# Fitting a nanobody to a Micrococcales toxin

This site posed a problem of mixed chemistry. Exposed valine, leucine and tyrosine side chains lay among aspartates, arginines and a lysine, so a binder had to cover greasy surface while accommodating nearby charges of both signs. The target was the toxin component of a Micrococcales toxin-antitoxin system, possibly a single domain of it, and the binder was a 116-residue nanobody.

Target sequence: MRRLHDSARKHFRRDRLTEAGVLYAAQHSLYQVPLDDEDDPRRWLMLGFDDSGRMLELVVLVFDSGDELIIHAMKARPQYLDLLT

Starting nanobody: QVQLVESGGGLVQPRGSLRLSCAASGFIDSIDLVSWYRQAPGKEREMVSTIFMGPSRTNYSDSVKGRFTISRDNAKNTVYLHMNSLKPEDTAVYYCNAPLLDDDPWGQGTQVTVSS

In silico complex, binder last:
Amino acid sequence: MRRLHDSARKHFRRDRLTEAGVLYAAQHSLYQVPLDDEDDPRRWLMLGFDDSGRMLELVVLVFDSGDELIIHAMKARPQYLDLLT
Amino acid sequence: QVQLVESGGGLVQPRGSLRLSCAASGFIDSIDLVSWYRQAPGKEREMVSTIFMGPSRTNYSDSVKGRFTISRDNAKNTVYLHMNSLKPEDTAVYYCNAPLLDDDPWGQGTQVTVSS
């Protein structure tokens, strides 16, 4: 199951994010790369559009169970957008 | 909190080489990736290269592929940009950057000038 940790909400007001939009971006992510070599849980960087068409950057904990916990979400910064090109 | 300091810029002839350094200090365990950007006069800042600190992964812009190499020395907390086959078009201020979860530190920049 995919859920938000409270830490993922720290930029919600600034970037006008919603929990549903963040979950949508994670479910439909276009780019995924591990940030850790060999951990459980392992941190993943994910990039995906929310339901309003904005690209979000996410950090997601992926557990060996298959559960996912989103710990960071915000409007994607240029340094992450540049990874797509 | 993280501080980044660039060094190694200078004046070089075309087809010359330089090595830039980006030294990191502070809470360096929070760094997931380091990018080099450059900005020429009158132009927007553009990505040059990125290195991830966990997995062995690097990225290069098309304009520098095959000429520049990004690397790291974890013992010195330093990321390098090895620049070869330099061209006048590479003239710019080069910055390193390490986006954090709630901060976006940049260095002050180092000037690279390739004579035409």

All structures and binding outcomes here were computed, and none was measured. Residues are numbered sequentially along each chain, without an antibody numbering scheme. Every replacement was made in the binder, and each mutant was compared with the parent, meaning the best design up to that point.

## The Tyr80 helix and the Leu35 patch

For P99D, predicted binding was far weaker. Pro99, in CDR3, had rested against the target's Gln79 and Tyr80, whereas the mutant could not be docked reliably. Burying a carboxylate against an aromatic ring probably cost too much in lost hydration.

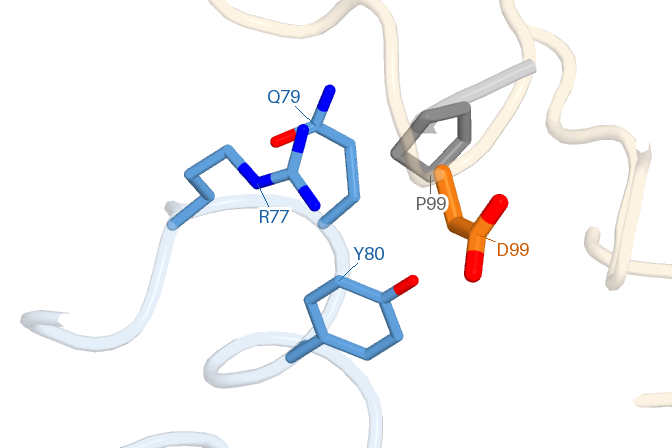
P99D laid onto the parent's pose near target Arg77, Gln79 and Tyr80, with the old side chain gray, the new one orange and target residues blue. Each close-up shows one of several predicted models, with close polar atoms joined by dashes; a bond that most other predictions lack is treated as absent in the text.

With L33I and D103W together, the computed verdict was much worse. Leu33 in CDR1 had touched the target's Tyr80, and Asp103 in CDR3 had made a backbone hydrogen bond to its Arg77. No dependable complex emerged, and either the altered branching or the bulky indole could have been responsible.

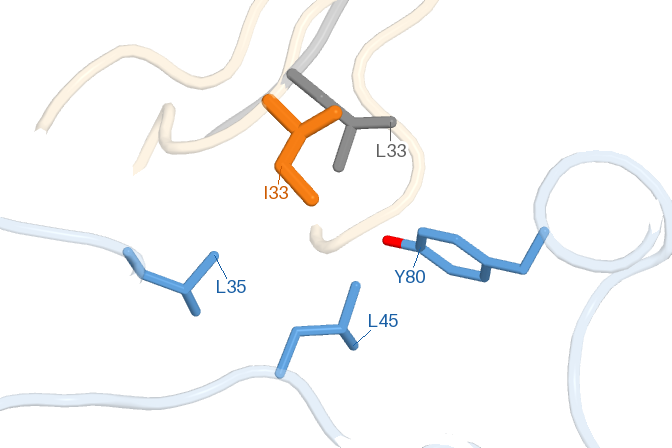
L33I beside target Leu35, Leu45 and Tyr80.

The G54A mutant was predicted to bind far less well. Gly54 in CDR2 had only grazed the target's Leu35 and Asp37, yet adding a methyl group left the binder's placement uncertain. Such light contacts did not explain so large a loss.

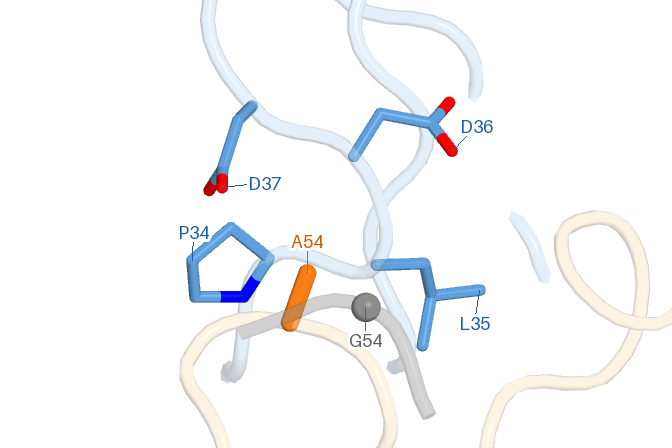
G54A next to target Pro34, Leu35, Asp36 and Asp37.

F52Y fell far behind the parent in the predictions. Phe52 in CDR2 had nestled among the target's Val33, Leu35 and Leu83, and the tyrosine version found no convincing binding mode. Those side chains offer a hydroxyl no hydrogen-bond partner, which may be why this small addition mattered.

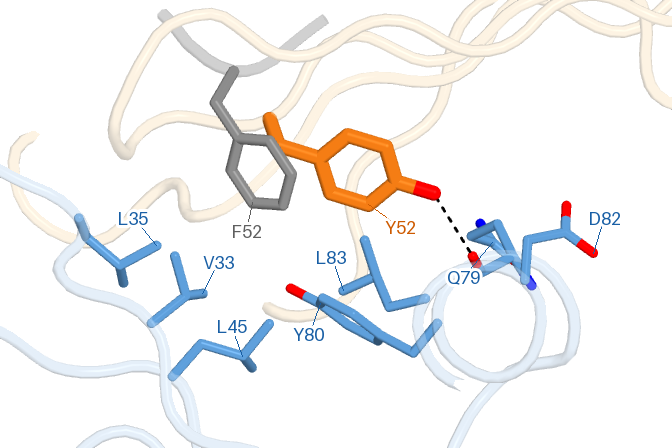
F52Y among target Val33, Leu35, Tyr80 and Leu83.

## The polar rim and neighbouring loops

Following L100I and D102N in CDR3, predicted affinity decreased. Position 100 kept its backbone hydrogen bond to the target's Arg77, and position 102 still just brushed its Lys10 and His11. Removing a negative charge near that lysine may have weakened the attraction, although the isoleucine could also have contributed.

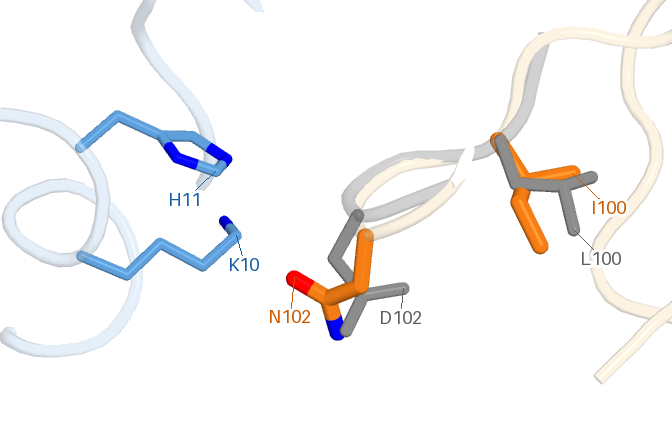
D102N and L100I, with target Lys10 and His11.

After L33V and N59R, the modelled interface was much less stable. Leu33 had lain against the target's Tyr80, while Asn59 in CDR2 had scarcely reached its Leu83. A shorter valine might have left a gap, or arginine might have crowded the edge, but the mutant gave no trustworthy structure to tell these apart.

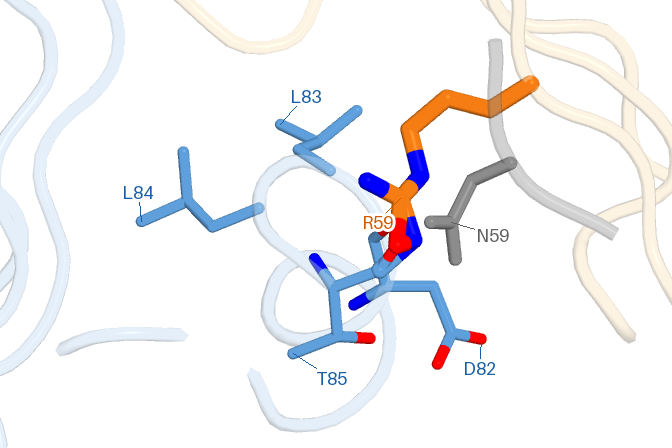
N59R near target Asp82, Leu83, Leu84 and Thr85.

For D32R with D104P, computed binding dropped sharply. Asp32 in CDR1 had touched the target's Leu35 and formed a salt bridge with its Arg43, while Asp104 in CDR3 had hydrogen-bonded to its Gln79. The mutant had no well-defined position on the target. Arginine would face a like charge, and proline would remove a polar side chain and constrain the loop, so either was a plausible cause.

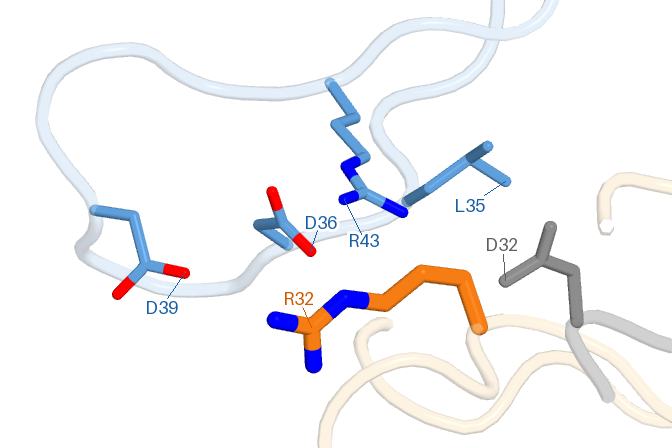
D32R near target Leu35, Asp36, Asp39 and Arg43.

The prediction for L33F with G54L was also far worse. Both replacements added bulk, one where Leu33 had met the target's Tyr80 and the other where Gly54 had skimmed its Leu35 and Asp37. No credible complex formed in the model. Crowding was possible, but could not be assigned to one site.

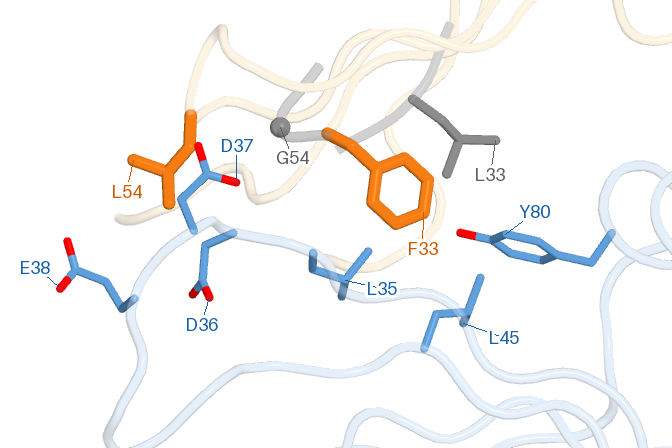
L33F and G54L with target Leu35, Asp36, Asp37 and Tyr80.

The mutant carrying G54K and D102L was expected to bind much more weakly. Gly54 had been marginally in contact with the target's Leu35 and Asp37, as had Asp102 with its Lys10 and His11. Lysine might seem suited to an acidic loop, but this pair could not be placed with confidence. Any such benefit may have been outweighed by trading an acid for leucine near Lys10.

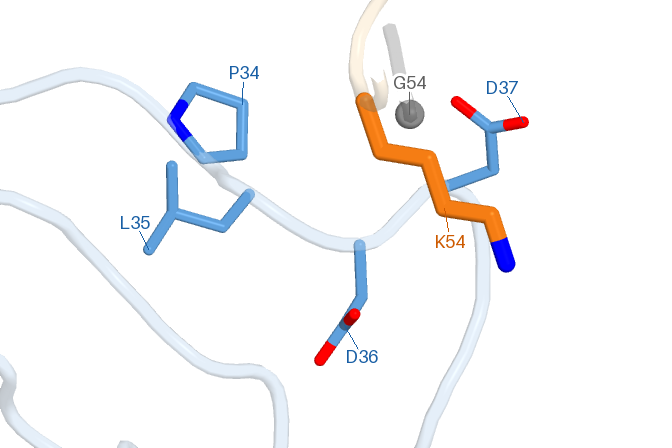
G54K laid onto the parent's pose beside target Pro34, Leu35, Asp36 and Asp37.

D32E ranked below the parent in predicted binding. Glutamate preserved both the contact with the target's Leu35 and the salt bridge to its Arg43, so no lost contact accounted for the decline. The longer, more flexible side chain may have reached the same partner at greater conformational cost.

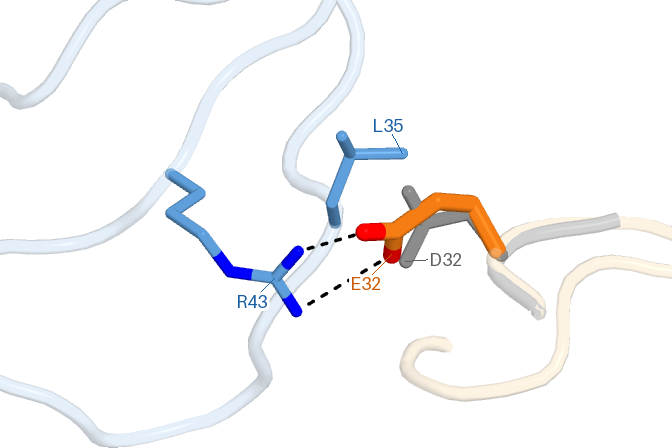
D32E with target Leu35 and Arg43.

## The CDR2 and CDR3 contact surfaces

With P55V and L101I, predicted affinity increased. In CDR2, Val55 kept proline's contacts with the target's Pro34 and Leu35 and also reached its Asp36. In CDR3, Ile101 sat against the target's His72, as leucine had. The broader CDR2 contact may have helped, though neither replacement was tested alone. Both were carried forward in the new parent.

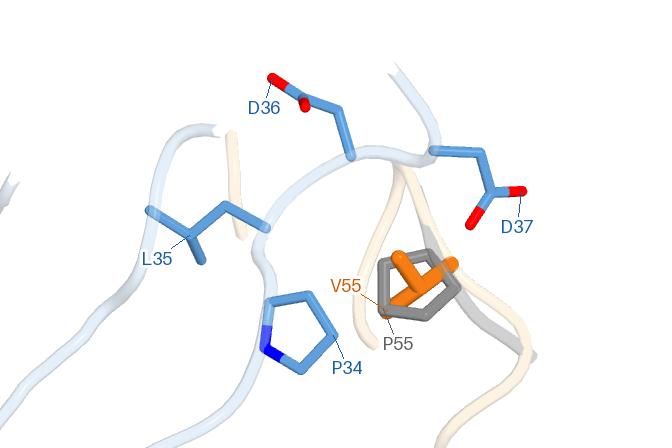
P55V along target Pro34, Leu35, Asp36 and Asp37.

After D102G, the computed interface was far less stable. In the new parent, Asp102 had come to lie against the target's Lys10 and form a salt bridge with it. Glycine made no consistent contact with the target. This single replacement suggested that the carboxylate mattered, in keeping with the earlier losses in mutants containing Asn102 or Leu102, although glycine may also have loosened the loop.

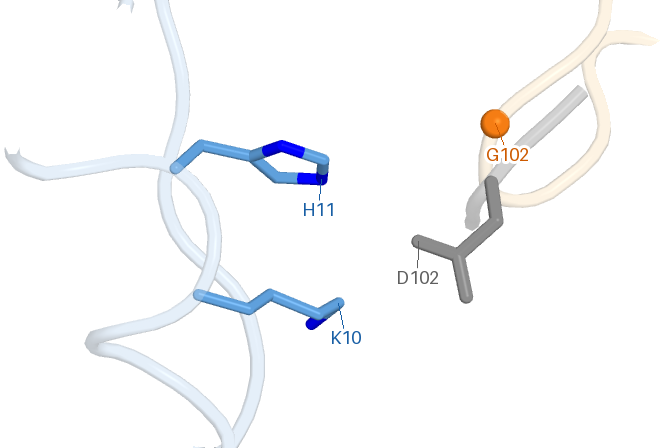
D102G near target Lys10 and His11.

For F52R with N97S, predicted binding was much lower, and the docking was unreliable. Phe52 had covered the target's Val33, Leu35 and Leu83, and Asn97 in CDR3 had touched and hydrogen-bonded to its Gln79. A charge in that greasy patch was a likely liability, given the result with tyrosine, but the shorter serine could have shared the blame.

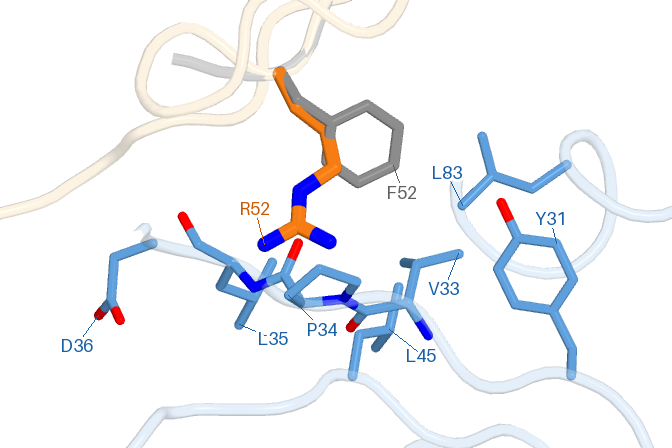
F52R laid onto the parent's pose near target Tyr31, Val33, Leu35 and Leu83.

With G54N and R57K in CDR2, the computed verdict was essentially unchanged, and the parent was retained. Asn54, like glycine, only grazed the target's Leu35, Asp36 and Asp37, while Lys57 took over arginine's contact with its Val33. Position 54 therefore did not strictly require glycine. Asparagine readily adopts backbone angles otherwise typical of glycine, which might explain the contrast with alanine, but the parent and the accompanying replacement also differed.

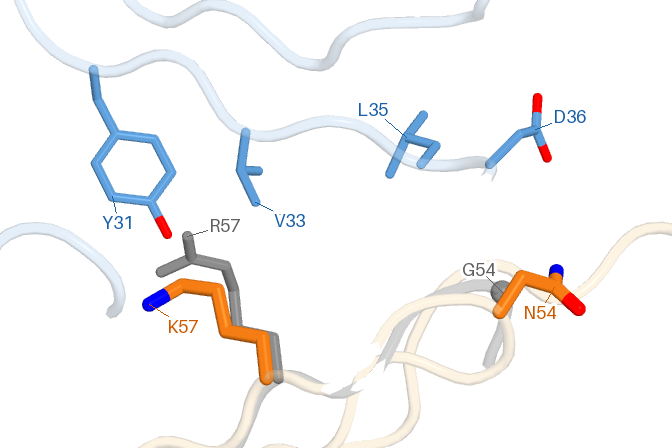
G54N and R57K with target Tyr31, Val33, Leu35 and Asp36.

## The surface around Arg77

The P99M mutant was predicted to bind better. Methionine kept proline's contacts with the target's Gln79 and Tyr80 and added one with its Arg77, plausibly because a flexible, uncharged chain could follow that surface.

The interface also shifted elsewhere. The binder's Gly54 gained a backbone-to-backbone hydrogen bond with target Asp37, its Ile101 a backbone hydrogen bond to Arg77, and its Asp102 a hydrogen bond to His11. Its Asn97 lost both the hydrogen bond and the packing with Gln79. The benefit may thus have been spread across the interface. Met99 joined Val55 and Ile101 in the parent.

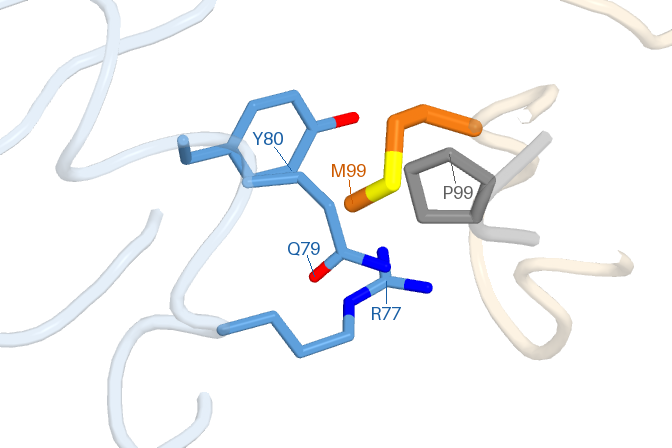
P99M against target Arg77, Gln79 and Tyr80.

M99R fell well short of that parent in predicted binding. Arginine still touched the target's Tyr80 and formed a salt bridge with its Glu57, but it gave up methionine's packing against Arg77 and Gln79 and brought a positive charge close to Arg77. The new ion pair apparently could not repay those costs. Together with P99D, this suggested that the position suited neither charge.

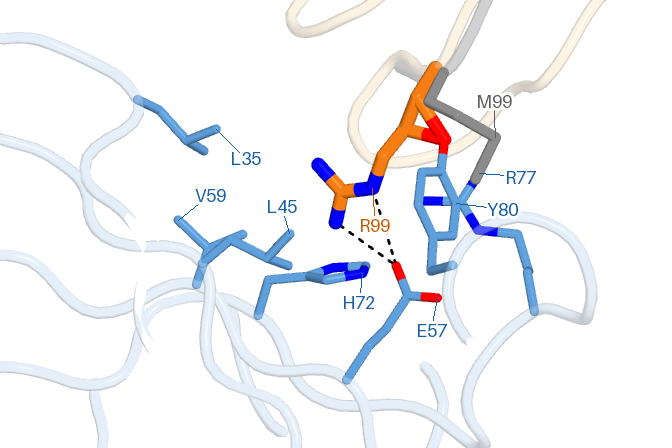
M99R among target Glu57, His72, Arg77 and Tyr80.

## The whole interface

The best design carried P55V, P99M and L101I. It was predicted to bind far better than the starting nanobody, and its interface was modelled with confidence.

Final nanobody: QVQLVESGGGLVQPRGSLRLSCAASGFIDSIDLVSWYRQAPGKEREMVSTIFMGVSRTNYSDSVKGRFTISRDNAKNTVYLHMNSLKPEDTAVYYCNAMLIDDDPWGQGTQVTVSS

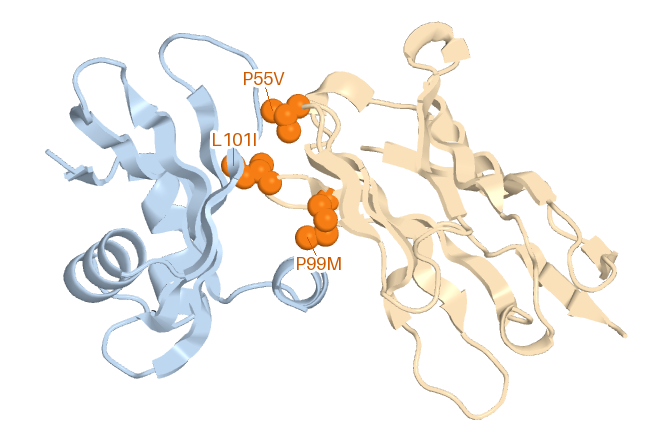
The whole final complex, with the target pale blue, the binder pale orange and the side chains that differ from the start as orange spheres.

The predictions favored a nonpolar centre. On the binder, that meant phenylalanine at 52 against target Val33, Leu35 and Leu83, and methionine at 99 along target Arg77, Gln79 and Tyr80. Leucine at 33 was also worth keeping, though its alternatives were only tried in pairs. Val55 beside the target's Pro34 to Asp36 and Ile101 on its His72 were favored in combination.

Around that centre, the models favored short acidic side chains facing basic ones, with binder Asp32 at target Arg43 and binder Asp102 at target Lys10 and His11. Backbone hydrogen bonds from binder positions 100, 101 and 103 held target Arg77, and Gly54 met the backbone of target Asp37. The binder's Asp104 and framework Tyr37 hydrogen-bonded to target Gln79 and Asp82, respectively, though neither was tested alone.

The predictions argued against a hydroxyl or charge at binder position 52, either charge at 99, lengthening or reversing the acid at 32, and removing the acid at 102. Position 54 called for caution, since only asparagine, accompanied by Lys57, had matched glycine. A new salt bridge was not enough to favor a replacement that also sacrificed packing and put like charges together.